User: What is the target, and where does the binder sit?

Reply: The target is a shikimate kinase from Bacteroidota, an enzyme of the pathway to aromatic amino acids. The site spans several helices, strands and loops, mixing hydrophobic patches with charged side chains. A two-helix minibinder lies across it. All structures and binding effects here are computed, not measured.

User: The target sequence is MKTEKNIVYIVGFMGSGKSTAGKKLASSMSWSFIDLDRRIEEVARKTIPRIFSEDGEEHFRKTESEVLKSLTDNNSTIISTGGGTPCHGDNMDYMNETGITVYLKLTPEQLVKRLLNSSGERPLIKDIPDEKLPEFIEKKLALREKYYNKAEIIVDGLSLNIELLRSIIYSKSASR

The starting binder is SVEEELEKLFDLQEKIYNLLEFRLANVPDGSEEAQEINEEMEKSMERFKEKLNELLEEEEKEKQ

Predicted starting complex, target first:
Amino acid sequence: MKTEKNIVYIVGFMGSGKSTAGKKLASSMSWSFIDLDRRIEEVARKTIPRIFSEDGEEHFRKTESEVLKSLTDNNSTIISTGGGTPCHGDNMDYMNETGITVYLKLTPEQLVKRLLNSSGERPLIKDIPDEKLPEFIEKKLALREKYYNKAEIIVDGLSLNIELLRSIIYSKSASR
Amino acid sequence: SVEEELEKLFDLQEKIYNLLEFRLANVPDGSEEAQEINEEMEKSMERFKEKLNELLEEEEKEKQ
């Protein structure tokens, strides 16, 4: 069987834990795991900061879409995407047509907490930074959520249960 | 425009953050490698916050 939605895409804002969740999910399902941004760097043979500075953002978005669309030859694969990936071109529609999309949803407050105070086990030494970041995150998330909410599966990113997510994915695959 | 610069700044930071999270997920918890990646992530977020604040202040002046 080829490309019959044996691909799961994980979408969500910066700080939602897409790579960690994706890797755990892939391990639980005995599937492969691909991080899209890592794959973009492999294909371009450059870091993403260099792509932006040398080739520009428009070129990056074109490369991002091309690399994303090259991945459907993979089978039984979890793909973690960049936070902006669903918001450009026809990428979100493409992912919904070729696989199952999963949005790891967090509130702006939860995202700010993750980004400012801890990425897991290391608390920041300083107090909460300038209030401008929380407002920026809230505004940016609001603009992006119209894309993220197109995901077939939406789960709580704070209390993510990998086994439950796996069972939801299997249920969606069976009803096709 | 300042709005375009804010978008570019955020998009780039988001990619940097995601790749650091990817690296962190591939090393043992509590390892020296994990500590180095967490420190790198903290420094990256601090630089991002500084640049973000500068651009947001510039945007407020343009609304005058």
């Amino acid at each position: 069987m080829k490309t019959e939605k044996n691909i799961v895409y994980i979408v969500g804002f910066m700080g939602s834990g897409k790579s960690t969740a994706g890797k755990k999910l892939a391990s639980s399902m005995s599937w492969s795991f691909i991080d899209l941004d890592r794959r973009i760097e492999e294909v371009a043979r450059k870091t993403i900061p260099r792509i932006f500075s040398e080739d520009g953002e428009e070129h990056f978005r074109k490369t991002e879409s091309e690399v994303l669309k090259s991945l459907t030859d993979n089978n039984s694969t979890i793909i973690s995407t960049g936070g902006g990936t669903p918001c450009h071109g026809d990428n979100m529609d493409y992912m919904n047509e070729t696989g199952i999309t999963v949005y790891l949803k967090l509130t702006p407050e939860q995202l700010v907490k993750r980004l400012l105070n801890s990425s897991g086990e290391r608390p920041l030494i300083k107090d909460i930074p300038d209030e401008k970041l929380p407002e920026f995150i809230e505004k940016k998330l609001a603009l992006r959520e119209k894309y993220y909410n197109k995901a077939e599966i939406i789960v709580d990113g704070l209390s993510l249960n990998i086994e439950l997510l796996r069972s939801i994915i299997y249920s969606k695959s069976a009803s096709r | 425009s300042v709005e375009e610069e804010l978008e570019k700044l955020f998009d780039l930071q988001e990619k940097i953050y995601n790749l650091l999270e990817f690296r962190l997920a591939n090393v043992p918890d509590g390892s020296e490698e994990a500590q180095e990646i967490n420190e790198e992530m903290e420094k990256s977020m601090e630089r991002f916050k500084e640049k973000l604040n500068e651009l947001l202040e510039e945007e407020e002046k343009e609304k005058q």

The first mutant has Glu14→Met in binder helix 1 and Leu52→Ile in helix 2. How does it fare?

Reply: It is a poorer predicted binder, so the starting design remains the parent. Glu14 hydrogen-bonds to the backbone of target Met14 and forms a salt bridge with target Arg144. Methionine fills the space but can do neither, a plausible cost. Ile52 keeps leucine's contacts with target Leu133 and Phe136.

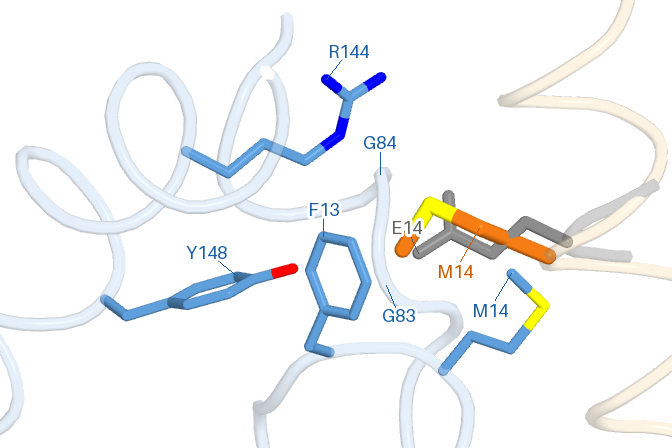
Glu14→Met near target Phe13, Met14, Gly83 and Arg144, with the old side chain gray, the new one orange and target residues blue. Dashes in these pictures mark polar contacts in a single prediction; a bond that most other predictions lack is treated as absent in the text.

User: What about Tyr17→Trp and Phe22→Tyr, both in helix 1?

Reply: The modelled interface improves, and this mutant becomes the parent. Position 17 still rests on target Met14 and Leu115, and position 22 on target Phe33, Asp35 and Arg38. Tryptophan may cover more hydrophobic surface, and tyrosine may suit its charged neighbours, but neither substitution is isolated.

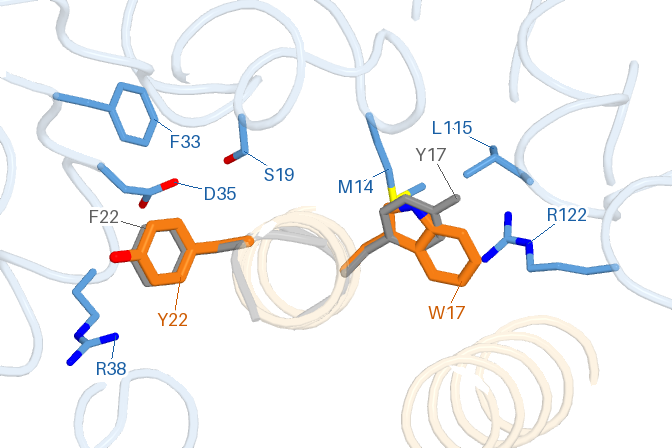
Phe22→Tyr and Tyr17→Trp with target Met14, Phe33, Asp35, Arg38 and Leu115.

User: And Leu12→Arg with Lys15→Ala in helix 1?

Reply: Predicted binding is about the same, and the parent stays. Arg12 keeps target Phe52 but loses Pro49. Ala15 touches only target Ile48, giving up salt bridges to Asp37 and Glu64 but also a close approach to the positive Arg61. Those effects may offset each other.

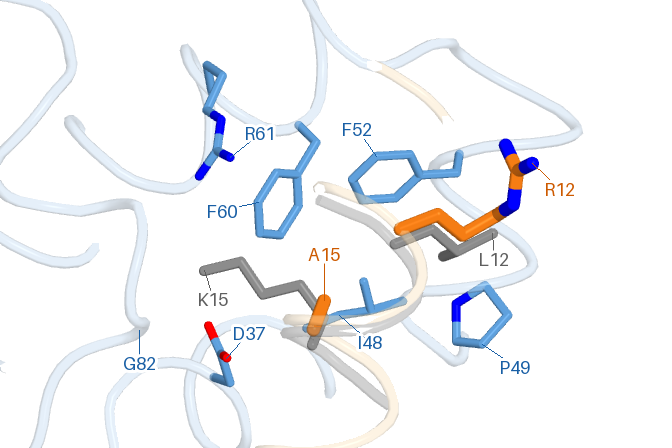
Lys15→Ala and Leu12→Arg with target Asp37, Ile48, Pro49, Phe52 and Arg61.

User: What do Gln13→Met and Asn26→Lys in helix 1 do with Met41→Phe in helix 2?

Reply: This mutant is far less likely to bind, by the model, and has no reliable placement. In the parent, Gln13 touches target Met14, Asn26 hydrogen-bonds to target Lys23, and Met41 has no consistent partner. Lys26 could repel Lys23, though the cause is unresolved.

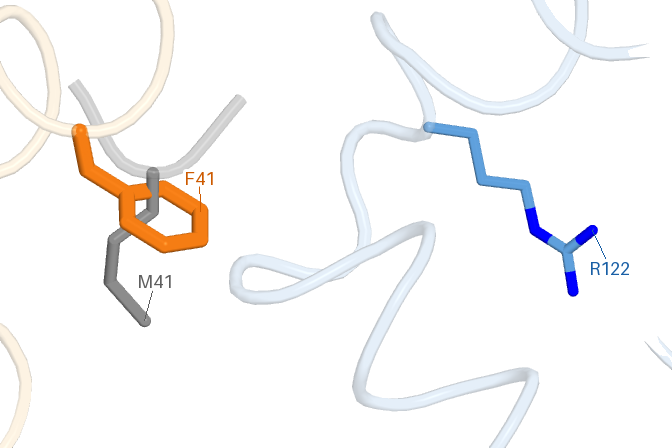
Met41→Phe near target Arg122.

User: How about Tyr22→Lys in helix 1 and Leu56→Lys in helix 2?

Reply: They are predicted to impair binding severely. Lys22 gains a salt bridge to target Asp35, but leaves Phe33 and sits near the positive Arg38. Lys56 still lies against target Lys132. Lost ring packing and added like charges could both contribute.

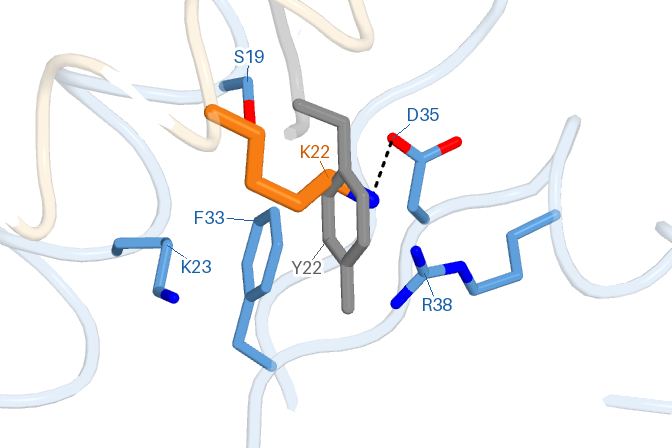
Tyr22→Lys with target Phe33, Asp35 and Arg38.

User: Next is Asp11→Ser in helix 1, with Arg47→Pro and Glu57→Asp in helix 2.

Reply: This is a better predicted binder and the new parent. Asp11 pairs with target Arg61 and Arg144 but crowds the negative Glu57. Neutral serine hydrogen-bonds to both target Glu57 and Arg61, which may suit this mixed charge better. Binder Asp57 forms a salt bridge with target Lys132, which the glutamate only grazes. Position 47 has no regular contact either way, and the credit cannot be divided.

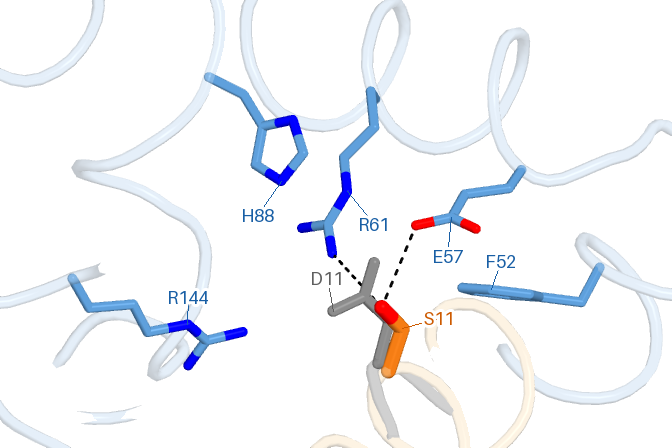
Asp11→Ser with target Phe52, Glu57, Arg61 and Arg144.

User: What happens with Tyr22→Pro and Asn26→Gly in helix 1?

Reply: The mutant is predicted to bind much worse, with no trustworthy pose. It removes the ring lying on target Phe33 and the side chain bonded to target Lys23. Proline and glycine also tend to destabilize helices, which may add to the damage.

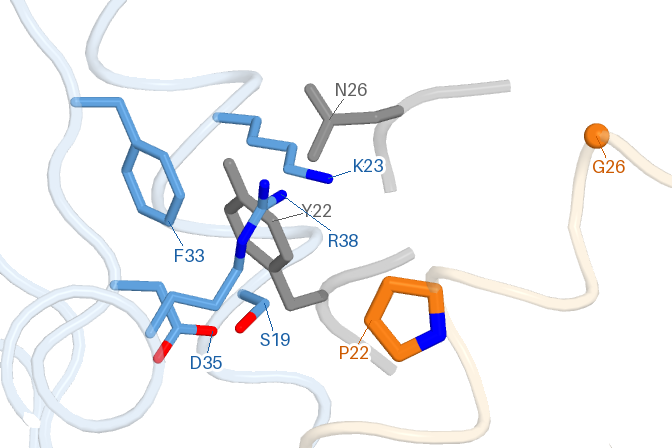
Tyr22→Pro and Asn26→Gly near target Lys23, Phe33, Asp35 and Arg38.

User: And Asn38→His with Glu42→His in helix 2?

Reply: The prediction is essentially level, so the parent is kept. His38 loses the hydrogen bond to target Ser118. Position 42 trades bonds with target Ser118 and Ser119 for bonds to the backbone of Arg114 and Asn117. This region seems to accept different polar partners.

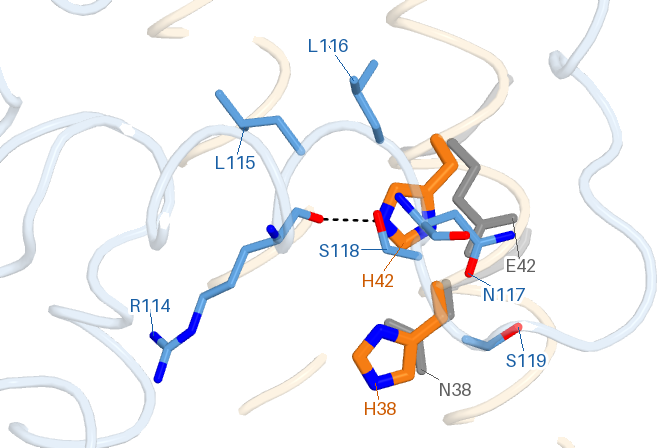
Glu42→His and Asn38→His beside target Arg114, Asn117, Ser118 and Ser119.

User: What of Phe10→Lys and Tyr22→Trp in helix 1, plus Gln35→Lys in helix 2?

Reply: Binding becomes far less likely, by the model, and no dependable pose emerges. Phe10 nestles among target Phe13, Met14, Phe136, Lys140 and Arg144, where a positive charge probably fits badly. Tryptophan might also crowd Tyr22's spot on target Phe33. Gln35 has no steady partner to lose.

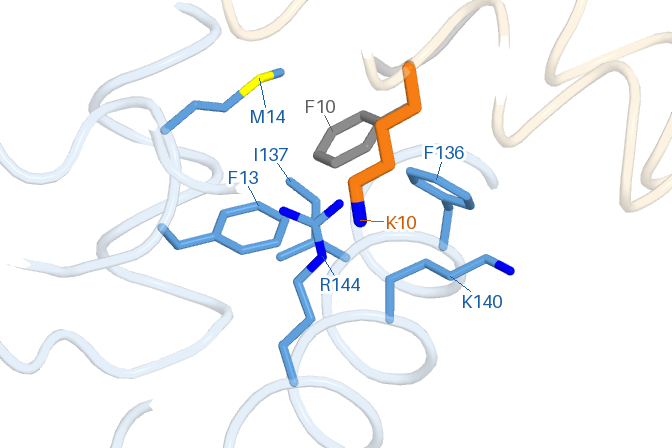
Phe10→Lys among target Phe13, Met14, Phe136, Lys140 and Arg144.

User: How does Phe10→His do alongside Ala25→Val in helix 1?

Reply: It is a much poorer predicted binder, again without a clear placement. Histidine is smaller and more polar than phenylalanine, so it may fill that pocket poorly. Ala25 sits against target Ser19, where branched valine could be awkward.

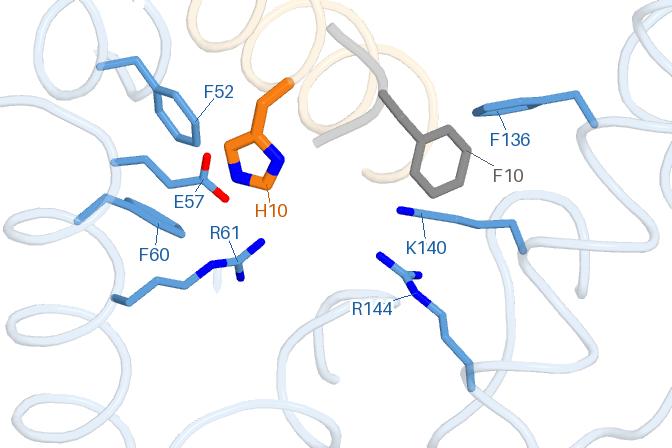
Phe10→His, laid onto the parent's pose, with target Phe52, Arg61, Phe136, Lys140 and Arg144.

User: What about Leu52→Asn and Asn53→Tyr in helix 2?

Reply: The modelled interface deteriorates sharply. Leu52 packs against target Leu133 and Phe136, whereas asparagine only brushes Lys132 and Leu133. Tyr53 exchanges a hydrogen bond to target Asp130 for contact with Pro129. Losing the hydrophobic contact is a plausible cause.

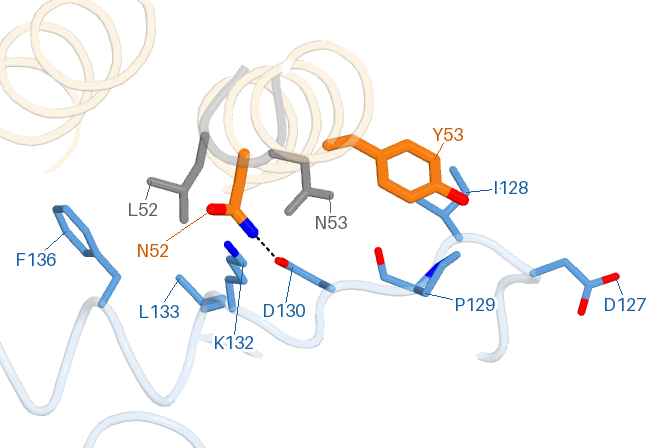
Asn53→Tyr and Leu52→Asn with target Pro129, Asp130, Leu133 and Phe136.

User: And Phe10→His with Leu52→Gln, one in each helix?

Reply: Predicted binding is far worse, and the binder shifts. His10 retains only target Phe136, while Gln52 leaves Leu133 and Phe136 and just skims Asp127. The parent's two side chains meet at target Phe136, so making both polar probably undoes a shared hydrophobic patch.

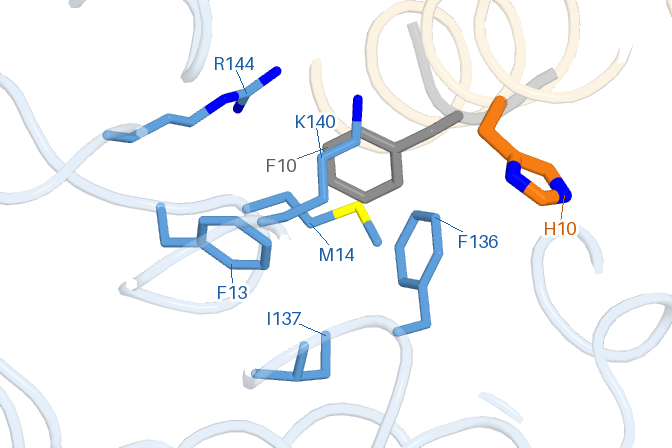
Phe10→His with target Phe13, Met14, Phe136, Lys140 and Arg144.

User: What comes of Ala25→Met in helix 1 and Leu56→Phe in helix 2?

Reply: The pair is predicted to impair binding. Met25 reaches target Lys23 as well as Ser19, and Phe56 stays on target Lys132. However, the pose moves, and binder Phe10 loses target Arg144. The extra bulk may displace the helices.

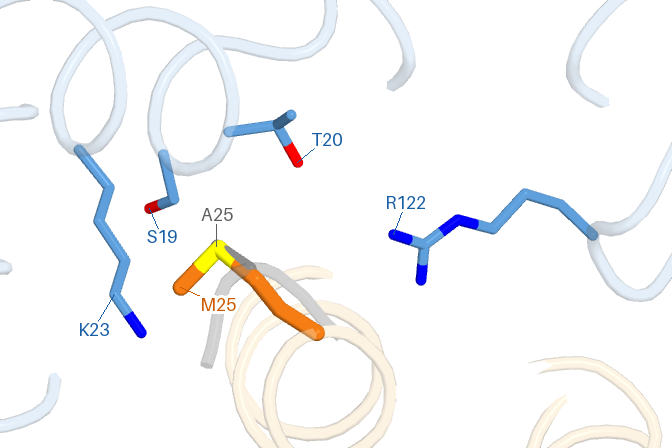
Ala25→Met near target Ser19, Thr20 and Lys23.

User: How about Lys15→Ala in helix 1 with Lys49→Ile in helix 2?

Reply: This mutant is more likely to bind, by the model, and takes over as parent. Ala15 again keeps only target Ile48, shedding both its salt bridges and the repulsion from Arg61. Position 49 moves from target Leu116 and Leu133 to Ile128 and Leu133, and binder Glu46 gains target Ile125 and Ile128. Isoleucine plausibly suits this hydrophobic surface, but neither substitution appears alone.

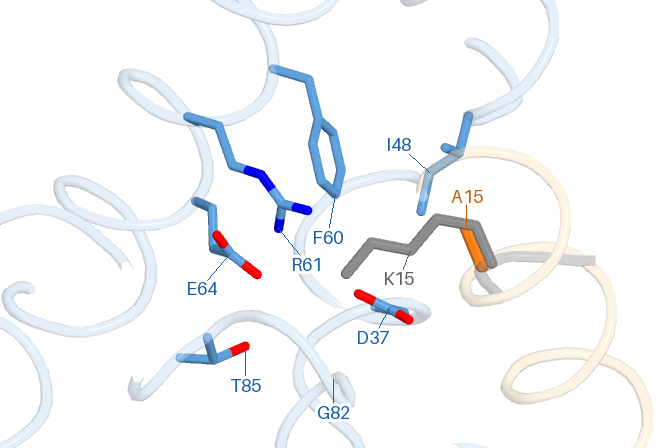
Lys15→Ala with target Asp37, Ile48, Arg61 and Glu64.

User: Then Ala15→Phe in helix 1, with Glu42→Asn and Glu46→Leu in helix 2?

Reply: Predicted binding hardly moves, and the parent stands. Phe15 adds target Asp37, Glu41 and Pro49, while binder Leu19 loses the first two. Asn42 bonds to target Arg114, Leu115 and Ser118 instead of Ser119. Leu46 swaps target Ile125 and Ile128 for Leu124. The gains and losses may cancel.

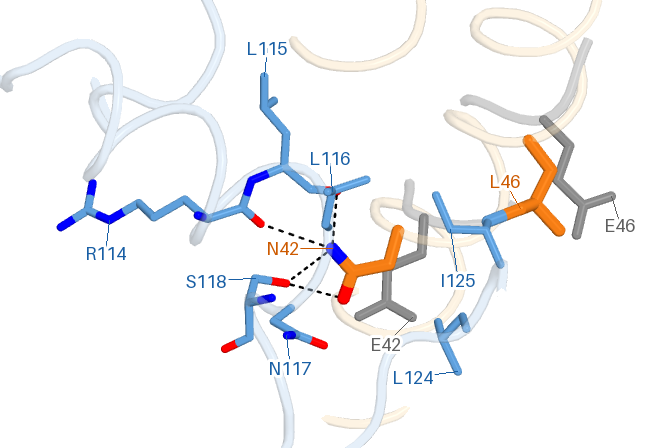
Glu42→Asn and Glu46→Leu with target Arg114, Leu115, Ser118, Leu124 and Ile125.

User: What about Asn26→Asp in helix 1 and Asn38→His in helix 2?

Reply: The modelled interface is comparable, so neither is carried forward. Asp26 turns the hydrogen bond with target Lys23 into a salt bridge, while His38 lets go of target Ser118 and Ser119.

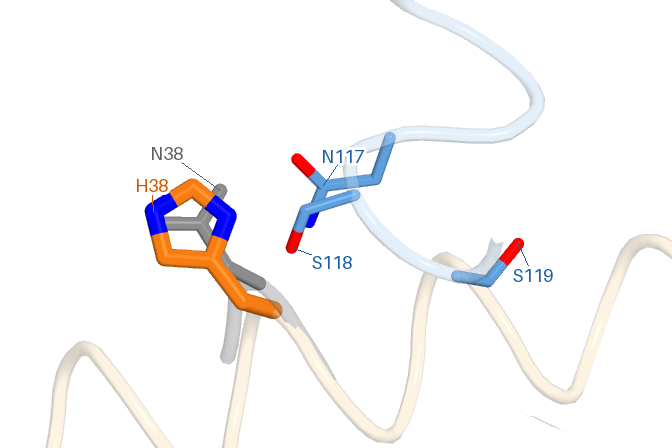
Asn38→His near target Asn117, Ser118 and Ser119.

User: And Gln13→Asp in helix 1 with Leu56→Asp in helix 2?

Reply: The result is a far poorer predicted binder. Asp13 scarcely reaches target Met14, which glutamine packs against. Asp56 touches target Lys132 without forming a salt bridge. Short, charged aspartate may be a weak replacement for side-chain packing in either place.

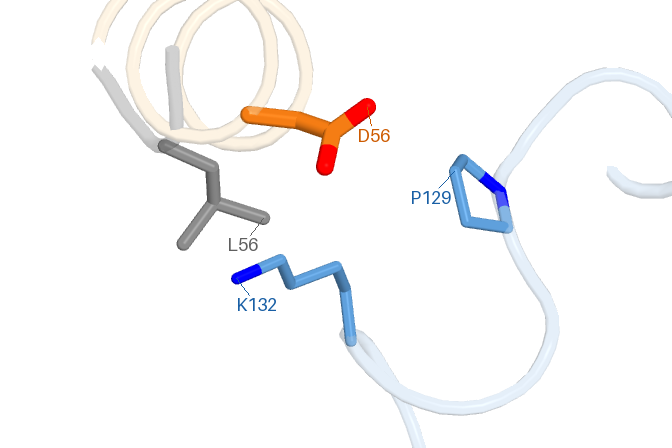
Leu56→Asp near target Pro129 and Lys132, with the old binder laid onto the new pose.

User: What do Glu7→Asn and Glu14→Arg in helix 1 do with Glu42→Ile in helix 2?

Reply: They make binding far less likely, by the model, leaving the pose uncertain. The three glutamates form salt bridges with target Lys140 and Arg144 and a hydrogen bond with Ser119, respectively. The replacements cannot reproduce these, and Arg14 might repel target Arg144.

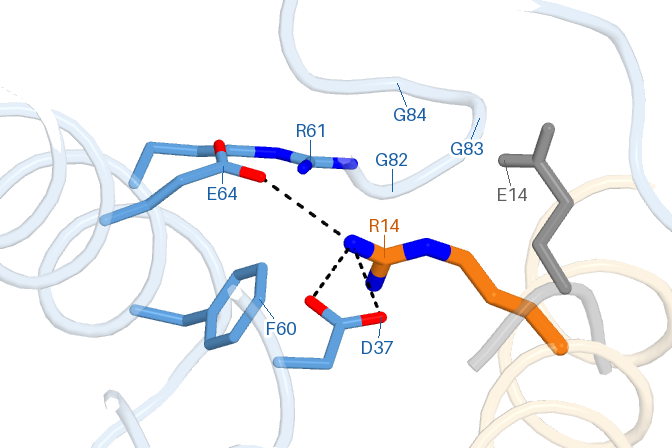
Glu14→Arg near target Asp37, Arg61, Glu64 and Gly83.

User: How about Glu14→Ile and Leu24→Lys in helix 1, with Asp29→Asn in the loop?

Reply: This mutant is predicted to bind much worse and finds no convincing pose. It removes the charges that pair Glu14 with target Arg144 and Asp29 with target Lys24. Leu24 only grazes target Thr20. Every replacement of Glu14 accompanies a decline, suggesting its charge matters, though other substitutions always come with it.

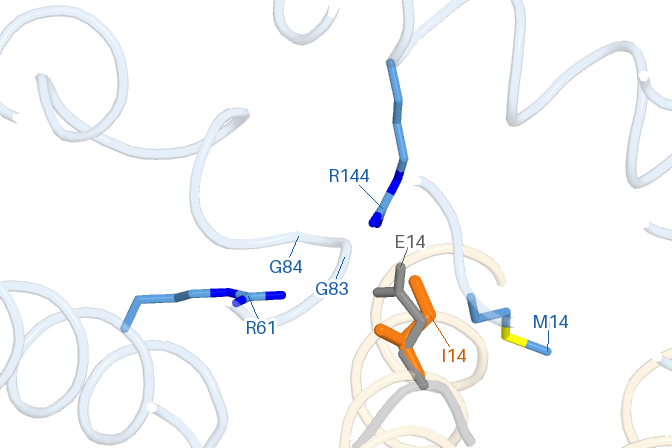
Glu14→Ile with target Met14, Arg61, Gly83 and Arg144.

User: Which design is best overall?

Reply: It is the parent carrying Asp11→Ser, Lys15→Ala, Tyr17→Trp, Phe22→Tyr, Arg47→Pro, Lys49→Ile and Glu57→Asp. It is a far better predicted binder than the start, with a confidently modelled interface.

Its sequence is SVEEELEKLFSLQEAIWNLLEYRLANVPDGSEEAQEINEEMEKSMEPFIEKLNELLDEEEKEKQ

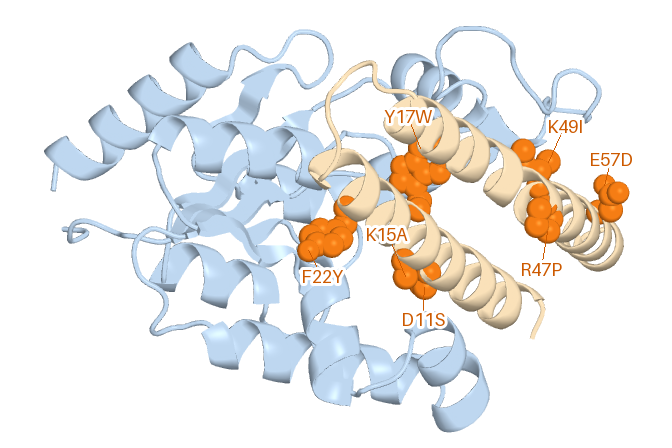
The whole final complex, with the target pale blue, the binder pale orange and side chains that differ from the start as orange spheres.

User: What does this target want from a binder?

Reply: The predictions favor hydrophobic side chains around target Phe136 and Leu133, supplied by binder Phe10, Ile49 and Leu52. They also favor aromatic rings at binder 17, against target Met14 and Leu115, and at 22, against target Phe33 and Arg38.

Around these, the favored design places acidic residues at binder 7, 14, 29 and 57, facing target Lys140, Arg144, Lys24 and Lys132. Small, neutral Ser11 suits the mixed charges of target Glu57 and Arg61. Binder positions 15, 38 and 42 appear more tolerant.

The predictions argue against polar residues at binder 10 or 52, losing the glutamate at 14, lysine or proline at 22, extra bulk at 25 and charge at 56. Because the substitutions come in groups, each of these preferences remains an inference.